# Designing an antibody Fv against a DUF3039 protein

The target was a DUF3039 domain-containing protein from Amycolatopsis.

Target sequence: MVVLASTYDPPEWRTADGELHLVVERQIWGDEIAVRTVEPCDRMIRVSGADMRRPDAPPCHFCARAAREHYPTVAIASSSGSDRG

Starting Fv, numbered sequentially along each chain: VH: DVQLQESGPSLVKPSQTLSLTCSVTGDSITSDFWSWIRKFPGNRLEYMGYVDTGGRPYYNPSLKSRISITRDTSKNQYYLDLNSVTTEDTATYYCANYTLSYWGQGTLVTVSA VL: DIVLTQSPATLSVTPGNSVSLSCRASQSVDEMLHWYQQKSHESPRLLIKFADELVSGIPSRFSGSGSGTDFTLSINSVETEDFGMYFCQQFYKRNKTFGGGTKLEIK

Here is the predicted structure of the unmutated complex.
């Protein structure tokens, strides 16, 4: 079984547990994937096949806040829709 | 297969720095995070920290002021330095990958005057 | 820190009987919990990953269950080679923690 961990710097958005999370690390356990979210969300979450098929899941509130406060280059744009910068 | 081996002194005096090396074979240390763990007399395990794929460390908050974890990618080795040791730092020290699925054999370090 | 409390501290069993070991977390760790075996003079060996997934090469008499805060390692028909220490470990937070261990010994 291949077991590896890697980092995301800057953090990247990934769907896990039905929500879009800003992730800082990924673990691979053979064909299984788990990710760790940024502070203050700071949890390990297993990524399901359903998650991989939902790149547009609603964002986790804590991760969205962290992105706005600490990672502005990856922050999710507001829902204004027509205001693309 | 990934293999890890600890090396370093078995006896360190109080107030000195405990320095250990982990040699990794079977994989590049840039492909994973790498951990240090210790087991005290009485079978208590403590996670000490890791170095990530980019060489950045994470430390257990209880050790943060005394610990350094570094690596040398050309030697495929990573290191533990624990400063200002006391007899309470006597333990078996293990290196392991981040997910703690591959462990070294462990090395007993005794801190004694 | 997330505290993992293992019970009992020592479990005496006659080979052939079955046992269950408990691990309770001070807060939810979802399924981010592993079980390890450590025999005398050996390194820890991963038995169960993600609370209930048997690791390749580990005998099928070992199984795990639980999620959140309440976890169980079960050994069906204990063999003499199974005696030693058993630890749970959470990796839900970056600051990984271990339980205090359960010693499995011959009755």
């Amino acid at each position: 079984m291949v077991v590896l961990a890697s980092t995301y710097d800057p953090p990247e958005w990934r769907t896990a547990d039905g929500e879009l999370h800003l992730v800082v690390e990924r673990q691979i356990w053979g064909d299984e994937i788990a990710v760790r979210t940024v502070e203050p969300c700071d949890r390990m979450i297993r990524v399901s096949g359903a998650d991989m098929r939902r790149p547009d899941a609603p964002p986790c509130h804590f991760c969205a806040r962290a992105a706005r406060e600490h990672y502005p280059t990856v922050a999710i744009a507001s829902s204004s829709g027509s205001d693309r910068g | 297969d990934v293999q890890l081996q600890e090396s370093g002194p078995s006896l360190v005096k109080p107030s000195q720095t405990l320095s250990l090396t982990c040699s990794v074979t079977g994989d590049s240390i840039t492909s994973d995070f790498w951990s240090w763990i210790r087991k005290f007399p009485g079978n208590r395990l403590e996670y000490m920290g890791y170095v990530d794929t980019g060489g950045r460390p994470y430390y257990n908050p209880s050790l943060k002021s005394r610990i350094s974890i570094t690596r040398d990618t050309s030697k495929n080795q990573y290191y533990l330095d624990l400063n200002s040791v006391t007899t309470e730092d006597t333990a078996t020290y293990y290196c392991a990958n981040y997910t703690l699925s591959y462990w070294g054999q462990g090395t007993l370090v005794t801190v004694s005057a | 820190d997330i505290v993992l409390t293992q019970s009992p501290a020592t479990l005496s069993v006659t080979p052939g009987n079955s046992v269950s070991l408990s691990c309770r977390a001070s807060q939810s760790v979802d399924e981010m919990l592993h079980w390890y075996q450590q025999k005398s003079h050996e390194s820890p060996r991963l038995l169960i990953k993600f609370a209930d997934e048997l690791v390749s090469g580990i005998p099928s008499r070992f199984s795990g269950s639980g999620s959140g805060t309440d976890f169980t390692l079960s050994i069906n028909s204990v063999e003499t080679e199974d005696f030693g220490m058993y630890f749970c470990q959470q990796f839900y937070k970056r600051n990984k923690t271990f339980g205090g261990g359960t010693k499995l010994e011959i009755k």

All structures and changes in binding were computed predictions, and none was confirmed by measurement.

## 1. Heavy-chain Asp32 to Tyr, light-chain Tyr92 to Thr

Asp32, in CDR-H1, touched target Leu4 and hydrogen-bonded to the backbone of target Ala5. Tyr92, in CDR-L3, lay against target Arg43 and bonded through its backbone to target Arg36 and Met44. The variant was a poorer predicted binder than the start and was dropped.

Tyr32 kept only the Leu4 contact, and Thr92 only the Arg36 bond. Lost hydrogen bonds probably contributed, although neither mutation was isolated.

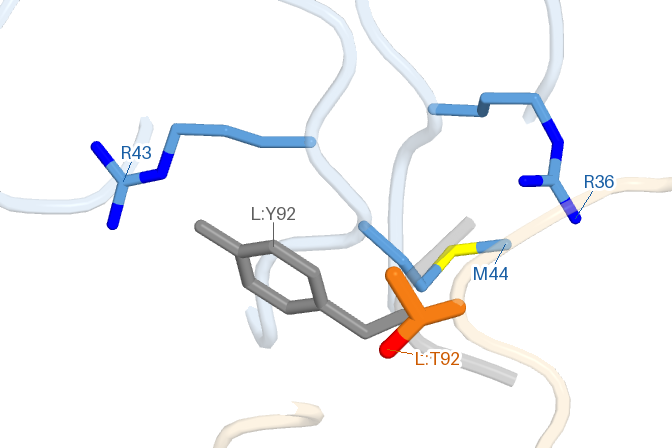
Light-chain Tyr92 (gray) to Thr (orange), with target Arg36, Arg43 and Met44 in blue. In every panel, a dashed line is a polar contact in that particular model; the description keeps to bonds found in a majority of the models.

## 2. Heavy-chain Asp32 to Asn, light-chain Lys93 to Arg

Asp32 again began beside target Leu4 and Ala5, while Lys93, in CDR-L3, hydrogen-bonded to target Arg36 and Asp42. Predicted binding was about the same, so the start remained the current lead.

Asn32 bonded to the target backbone at Val3 and Ala5. Arg93 lost the Arg36 bond but bonded to the backbone of target Cys41 and Asp42. These conservative swaps seemed to trade comparable polar contacts.

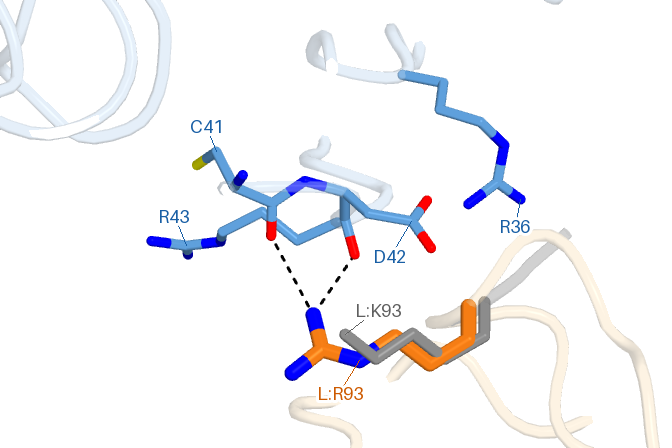
Light-chain Lys93 to Arg, with target Arg36, Cys41, Asp42 and Arg43.

## 3. Light-chain Phe91 to Pro

Phe91, in CDR-L3, rested against target Met44, and its backbone hydrogen-bonded to target Arg36. The mutation was predicted to strengthen binding, and this variant became the current lead.

Pro91 kept both interactions, while contacts elsewhere were both gained and lost, leaving no clear explanation. Proline restricts the backbone and may have steadied the loop in a suitable shape.

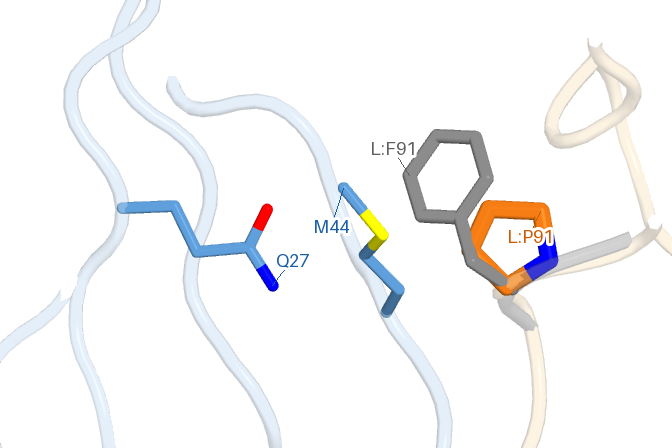
Light-chain Phe91 to Pro, with target Gln27 and Met44.

## 4. Heavy-chain Ser101 to Val, light-chain Lys93 to Arg

Ser101, in CDR-H3, only grazed target Val3. In the current lead, Lys93 touched target Asp42 and bonded to the backbone of target Cys41 and Asp42. The pair gave a better predicted binder, and both mutations were carried forward.

Val101 settled against target Val3 and Trp29, whereas Arg93 repeated the lysine's contacts. Covering that hydrophobic patch was a plausible source of the gain, but valine was not tested alone.

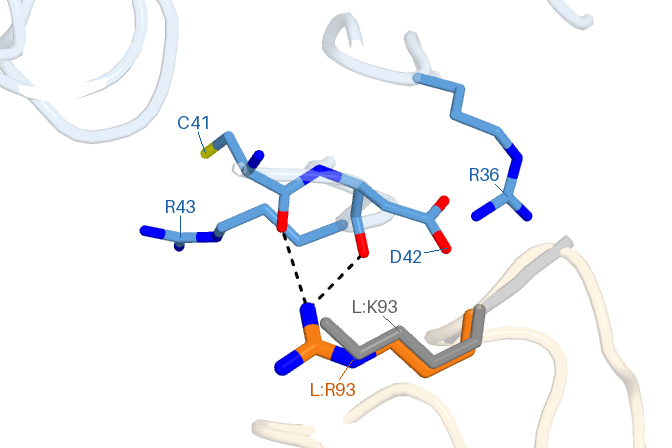
Light-chain Lys93 to Arg, beside target Arg36, Cys41, Asp42 and Arg43.

## 5. Light-chain Phe50 to Asp

Phe50, in CDR-L2, contacted target Trp29, Glu32, Met44 and Arg46. Replacing it was predicted to weaken binding greatly, and the current lead stood.

Asp50 formed a salt bridge with Arg46 but sat near the negatively charged Glu32. The ring's packing disappeared, and light-chain His34 also lost contact with Trp29. The salt bridge apparently could not offset both lost packing and charge repulsion.

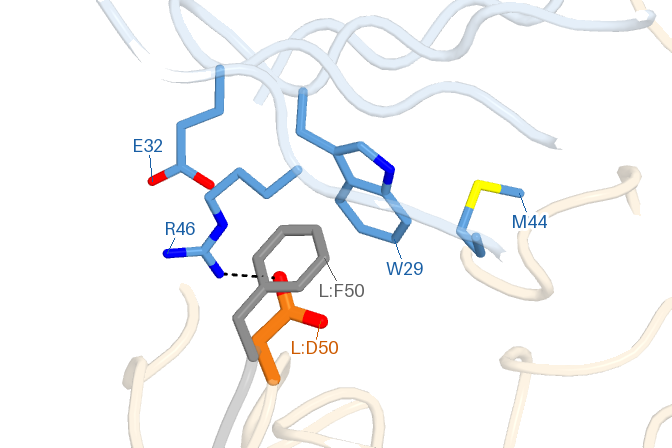
Light-chain Phe50 to Asp, with target Trp29, Glu32, Met44 and Arg46.

## 6. Heavy-chain Thr53 to Asp and Thr99 to Leu

Thr53, in CDR-H2, hydrogen-bonded to target Thr7, and Thr99, in CDR-H3, touched target Val3 and Trp29. This variant was a better predicted binder and became the current lead.

Asp53 still bonded to Thr7, added a bond to its backbone, and fitted against target Ser6 and Thr7. Leu99 kept the old contacts and also reached target Leu4 and Gln27. Firmer polar anchoring, the longer side chain's reach, or both could have helped.

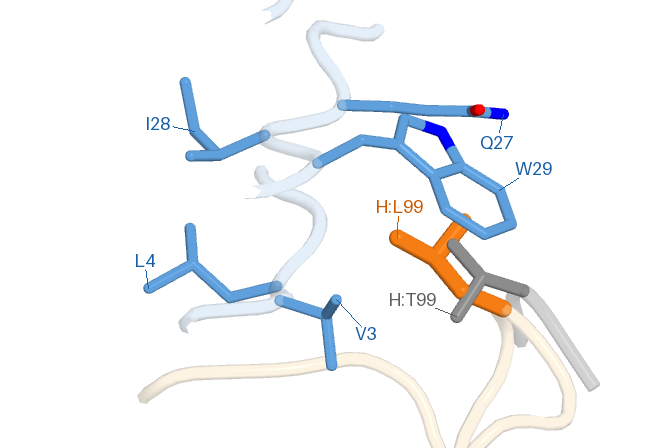
Heavy-chain Thr99 to Leu, with target Val3, Leu4, Gln27 and Trp29.

## 7. Heavy-chain Asp32 to Thr, light-chain Arg94 to Tyr

Asp32 touched target Leu4 and bonded to target Ala5, while Arg94, in CDR-L3, leaned on target Arg36. Predicted binding hardly moved, and neither mutation was kept.

Both new residues reproduced the old contacts. This suggested that neither position needed its charge, and that a small hydroxyl side chain could supply the Ala5 bond.

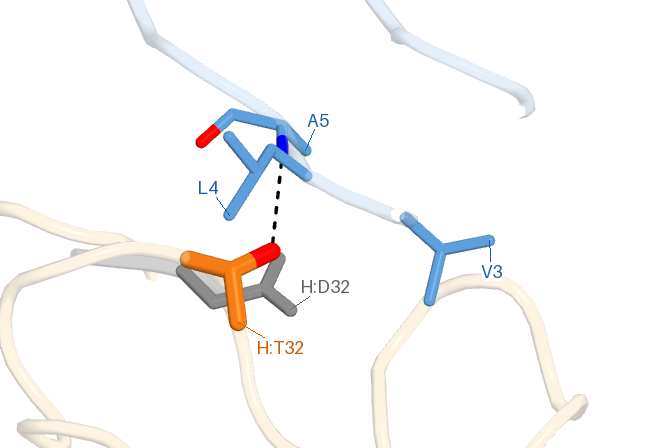
Heavy-chain Asp32 to Thr, with target Val3, Leu4 and Ala5.

## 8. Heavy-chain Phe33 to Leu, light-chain Glu53 to Phe

Phe33, in CDR-H1, covered target Ala5, Ser6, Thr7 and Glu25. Glu53, in CDR-L2, formed a salt bridge with target Arg46 but lay near the like charge of target Glu32. The result was a comparable predicted binder, leaving the current lead in place.

Leu33 retained all the old partners except Glu25, and Phe53 lay against Glu32 and Arg46. Removing an attraction together with a repulsion may have roughly balanced out.

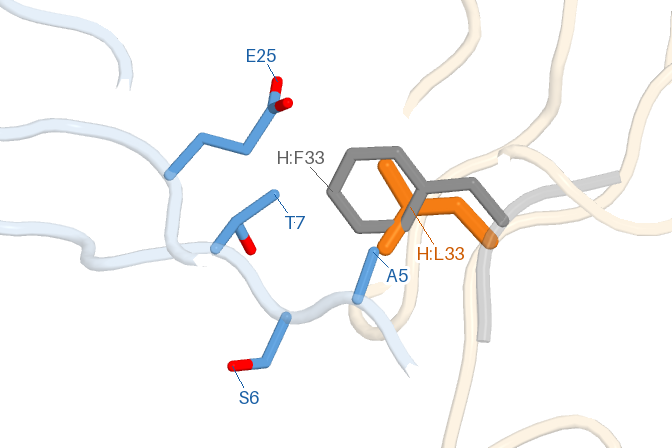
Heavy-chain Phe33 to Leu, with target Ala5, Ser6, Thr7 and Glu25.

## 9. Heavy-chain Leu99 to Val, light-chain Arg94 to Lys

Leu99 contacted target Val3, Leu4, Gln27 and Trp29, and Arg94 contacted target Arg36. The mutations left predicted binding essentially unchanged and were not adopted.

Val99 gave up only Leu4. Lys94 stayed against Arg36 and gained a salt bridge with target Glu39 and a hydrogen bond to target Asp42, but light-chain Arg93 lost its salt bridge with Asp42. Gains and losses probably cancelled.

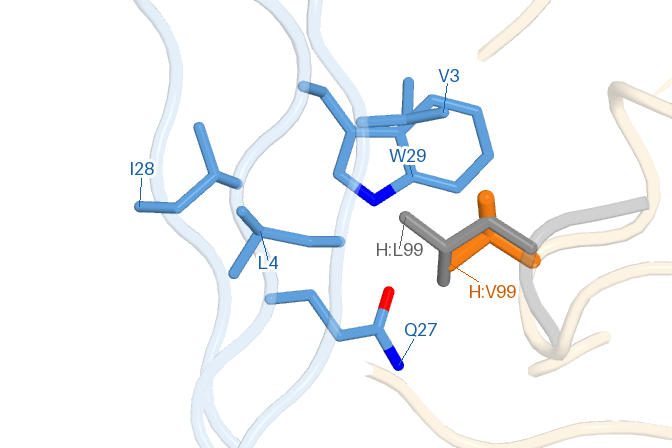
Heavy-chain Leu99 to Val, with target Val3, Leu4, Gln27 and Trp29.

## 10. Heavy-chain Asp53 to Tyr, light-chain Val55 to Thr

Asp53 touched target Ser6 and hydrogen-bonded to both the side chain and backbone of target Thr7. Val55, in CDR-L2, had no lasting target contact. The variant was a far poorer predicted binder and was discarded.

Tyr53 touched only Ser6, and heavy-chain Asp32 and Phe33 both lost their hold on target Ala5. Thr55 still made no consistent contact. The bulky ring likely disrupted the fit along this target strand, although an indirect effect of Thr55 could not be excluded.

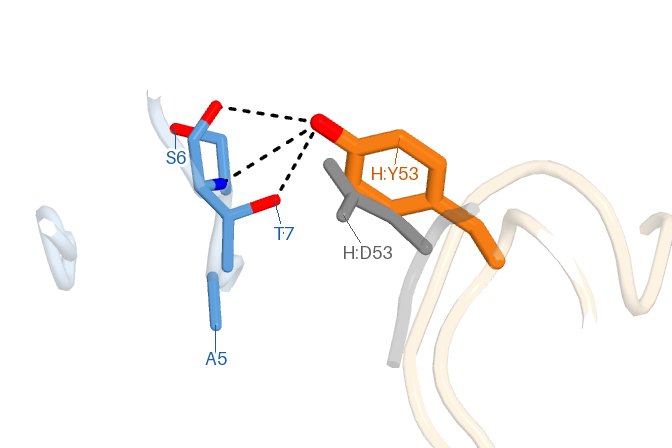
Heavy-chain Asp53 to Tyr, with target Ala5, Ser6 and Thr7.

## 11. Light-chain Glu31 to Asp and Phe50 to Ile

Glu31, in CDR-L1, lay along target Arg46 and formed a salt bridge with it, while Phe50 touched target Trp29 and Arg46. Together the mutations were predicted to weaken binding, so both were set aside.

The shorter Asp31 kept only the salt bridge, and Ile50 reached Arg46 but not Trp29. As in variant 5, losing the ring's contact with Trp29 was a likely cost, though Asp31 may have shared responsibility.

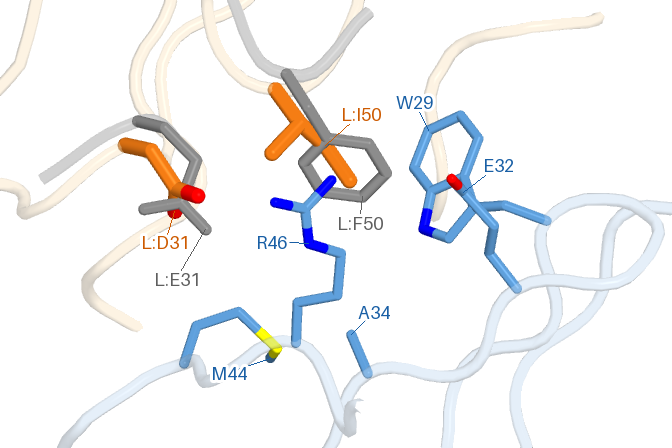
Light-chain Phe50 to Ile and Glu31 to Asp, with target Trp29, Glu32, Ala34, Met44 and Arg46.

## 12. Heavy-chain Asp32 to Trp

Asp32, which touched target Leu4 and bonded to the backbone of target Ala5, was now changed alone. A poorer predicted binder resulted, and aspartate stayed.

Trp32 contacted target Val3 and Leu4 but made no bond to Ala5. That bond appeared to matter: the Asn and Thr variants kept it and held level, whereas the Tyr and Trp variants lost it and fell back.

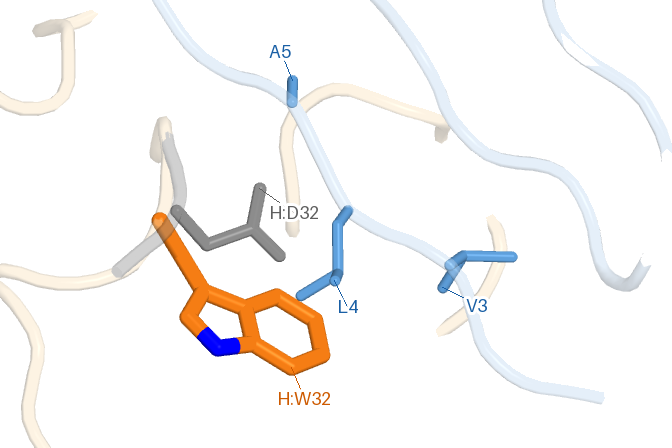
Heavy-chain Asp32 to Trp, with target Val3, Leu4 and Ala5.

## 13. Heavy-chain Leu99 to Glu

Leu99 sat among target Val3, Leu4, Gln27 and Trp29. Little change in binding was predicted, and leucine was retained.

Glu99 still touched Val3 and Trp29 and added a hydrogen bond to the backbone of target Ala5. That bond may have compensated for reduced packing, suggesting that the position did not strictly require a hydrophobic residue.

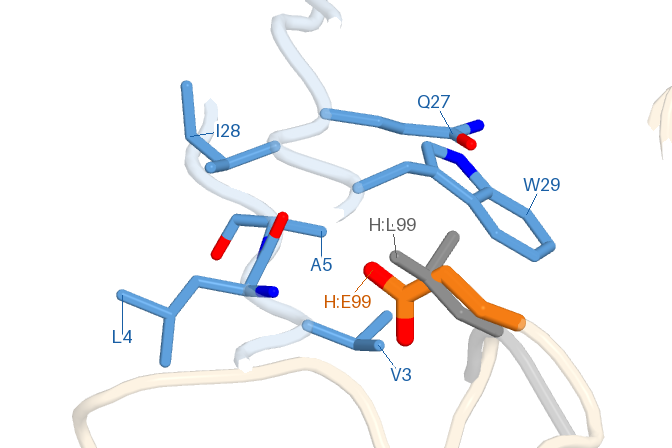
Heavy-chain Leu99 to Glu, with target Val3, Leu4, Ala5, Gln27 and Trp29.

## 14. Light-chain Glu53 to Asn

Glu53 paired with target Arg46 while lying close to the acidic target Glu32. The variant was neither a better nor a poorer predicted binder, so the current lead remained.

Asn53 lost the salt bridge but replaced the repulsion from Glu32 with a hydrogen bond, apparently an even exchange.

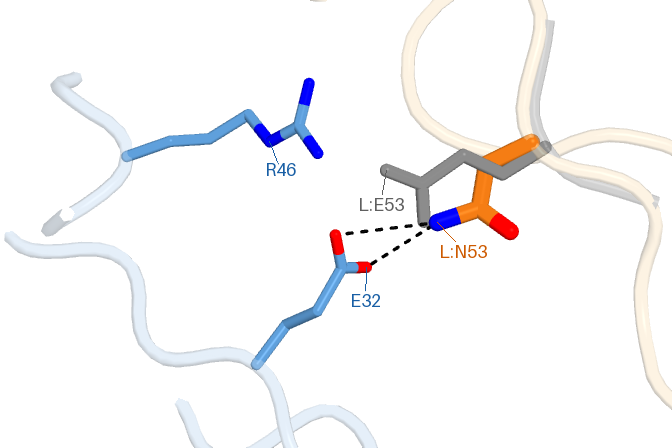
Light-chain Glu53 to Asn, with target Glu32 and Arg46.

## 15. Heavy-chain Phe33 to Met, light-chain Val55 to Ile

Phe33 spanned target Ala5, Ser6, Thr7 and Glu25, whereas Val55 had no regular target partner. Predicted binding stayed about level, and neither mutation was taken up.

Met33 kept Ala5 through Thr7 but lost Glu25, and Ile55 just brushed target Met1. As in variant 8, a nonaromatic hydrophobic side chain seemed adequate at heavy-chain position 33.

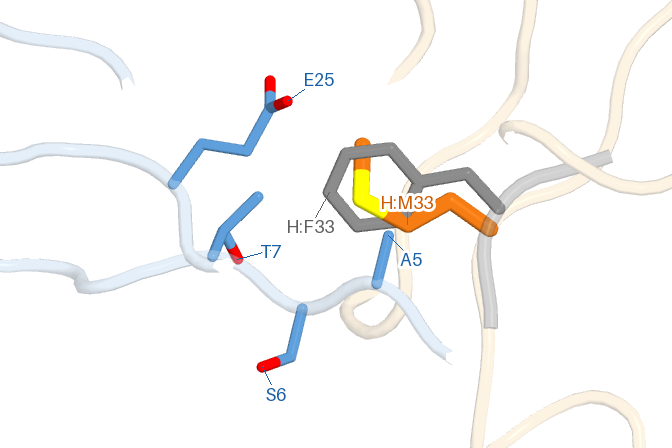
Heavy-chain Phe33 to Met, with target Ala5, Ser6, Thr7 and Glu25.

## The final design and what the predictions favored

Variant 6 was the best overall and a far better predicted binder than the start. It carried heavy-chain Thr53 to Asp, Thr99 to Leu and Ser101 to Val, with light-chain Phe91 to Pro and Lys93 to Arg.

Final sequence: VH: DVQLQESGPSLVKPSQTLSLTCSVTGDSITSDFWSWIRKFPGNRLEYMGYVDDGGRPYYNPSLKSRISITRDTSKNQYYLDLNSVTTEDTATYYCANYLLVYWGQGTLVTVSA VL: DIVLTQSPATLSVTPGNSVSLSCRASQSVDEMLHWYQQKSHESPRLLIKFADELVSGIPSRFSGSGSGTDFTLSINSVETEDFGMYFCQQPYRRNKTFGGGTKLEIK

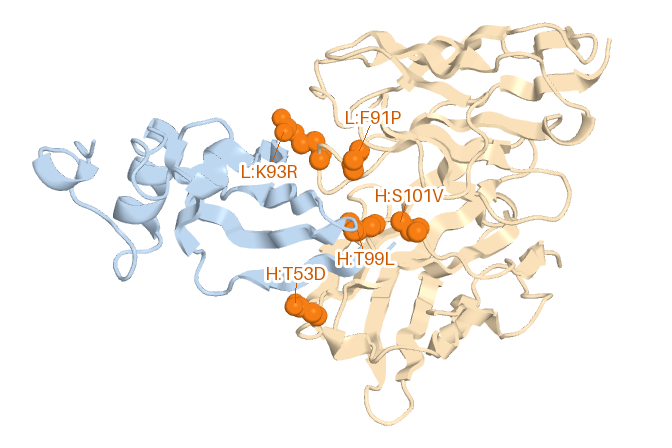
The final complex, with the target pale blue, the binder pale orange and side chains that differ from the start as orange spheres.

Along target Ala5 through Thr7, the predictions favored compact hydrogen-bonding side chains: Asp at heavy-chain 53, and Asp, Asn or Thr at heavy-chain 32. Beside them, heavy-chain 33 accepted hydrophobic Phe, Leu or Met.

Around target Val3 and Trp29, they favored an aromatic ring at light-chain 50 and a small hydrophobic residue at heavy-chain 101, although Val101 arrived together with light-chain Arg93, near target Asp42. Heavy-chain 99 tolerated Leu, Val or Glu, all of which touched this patch. Near target Arg36 and Met44, light-chain Pro91 was the only improvement isolated to one mutation. Light-chain 53 and 94 were permissive.

The predictions argued against bulky aromatics at heavy-chain 32 and 53, where they displaced hydrogen bonds to the target backbone, and against removing the ring of light-chain Phe50, especially for an acid beside target Glu32.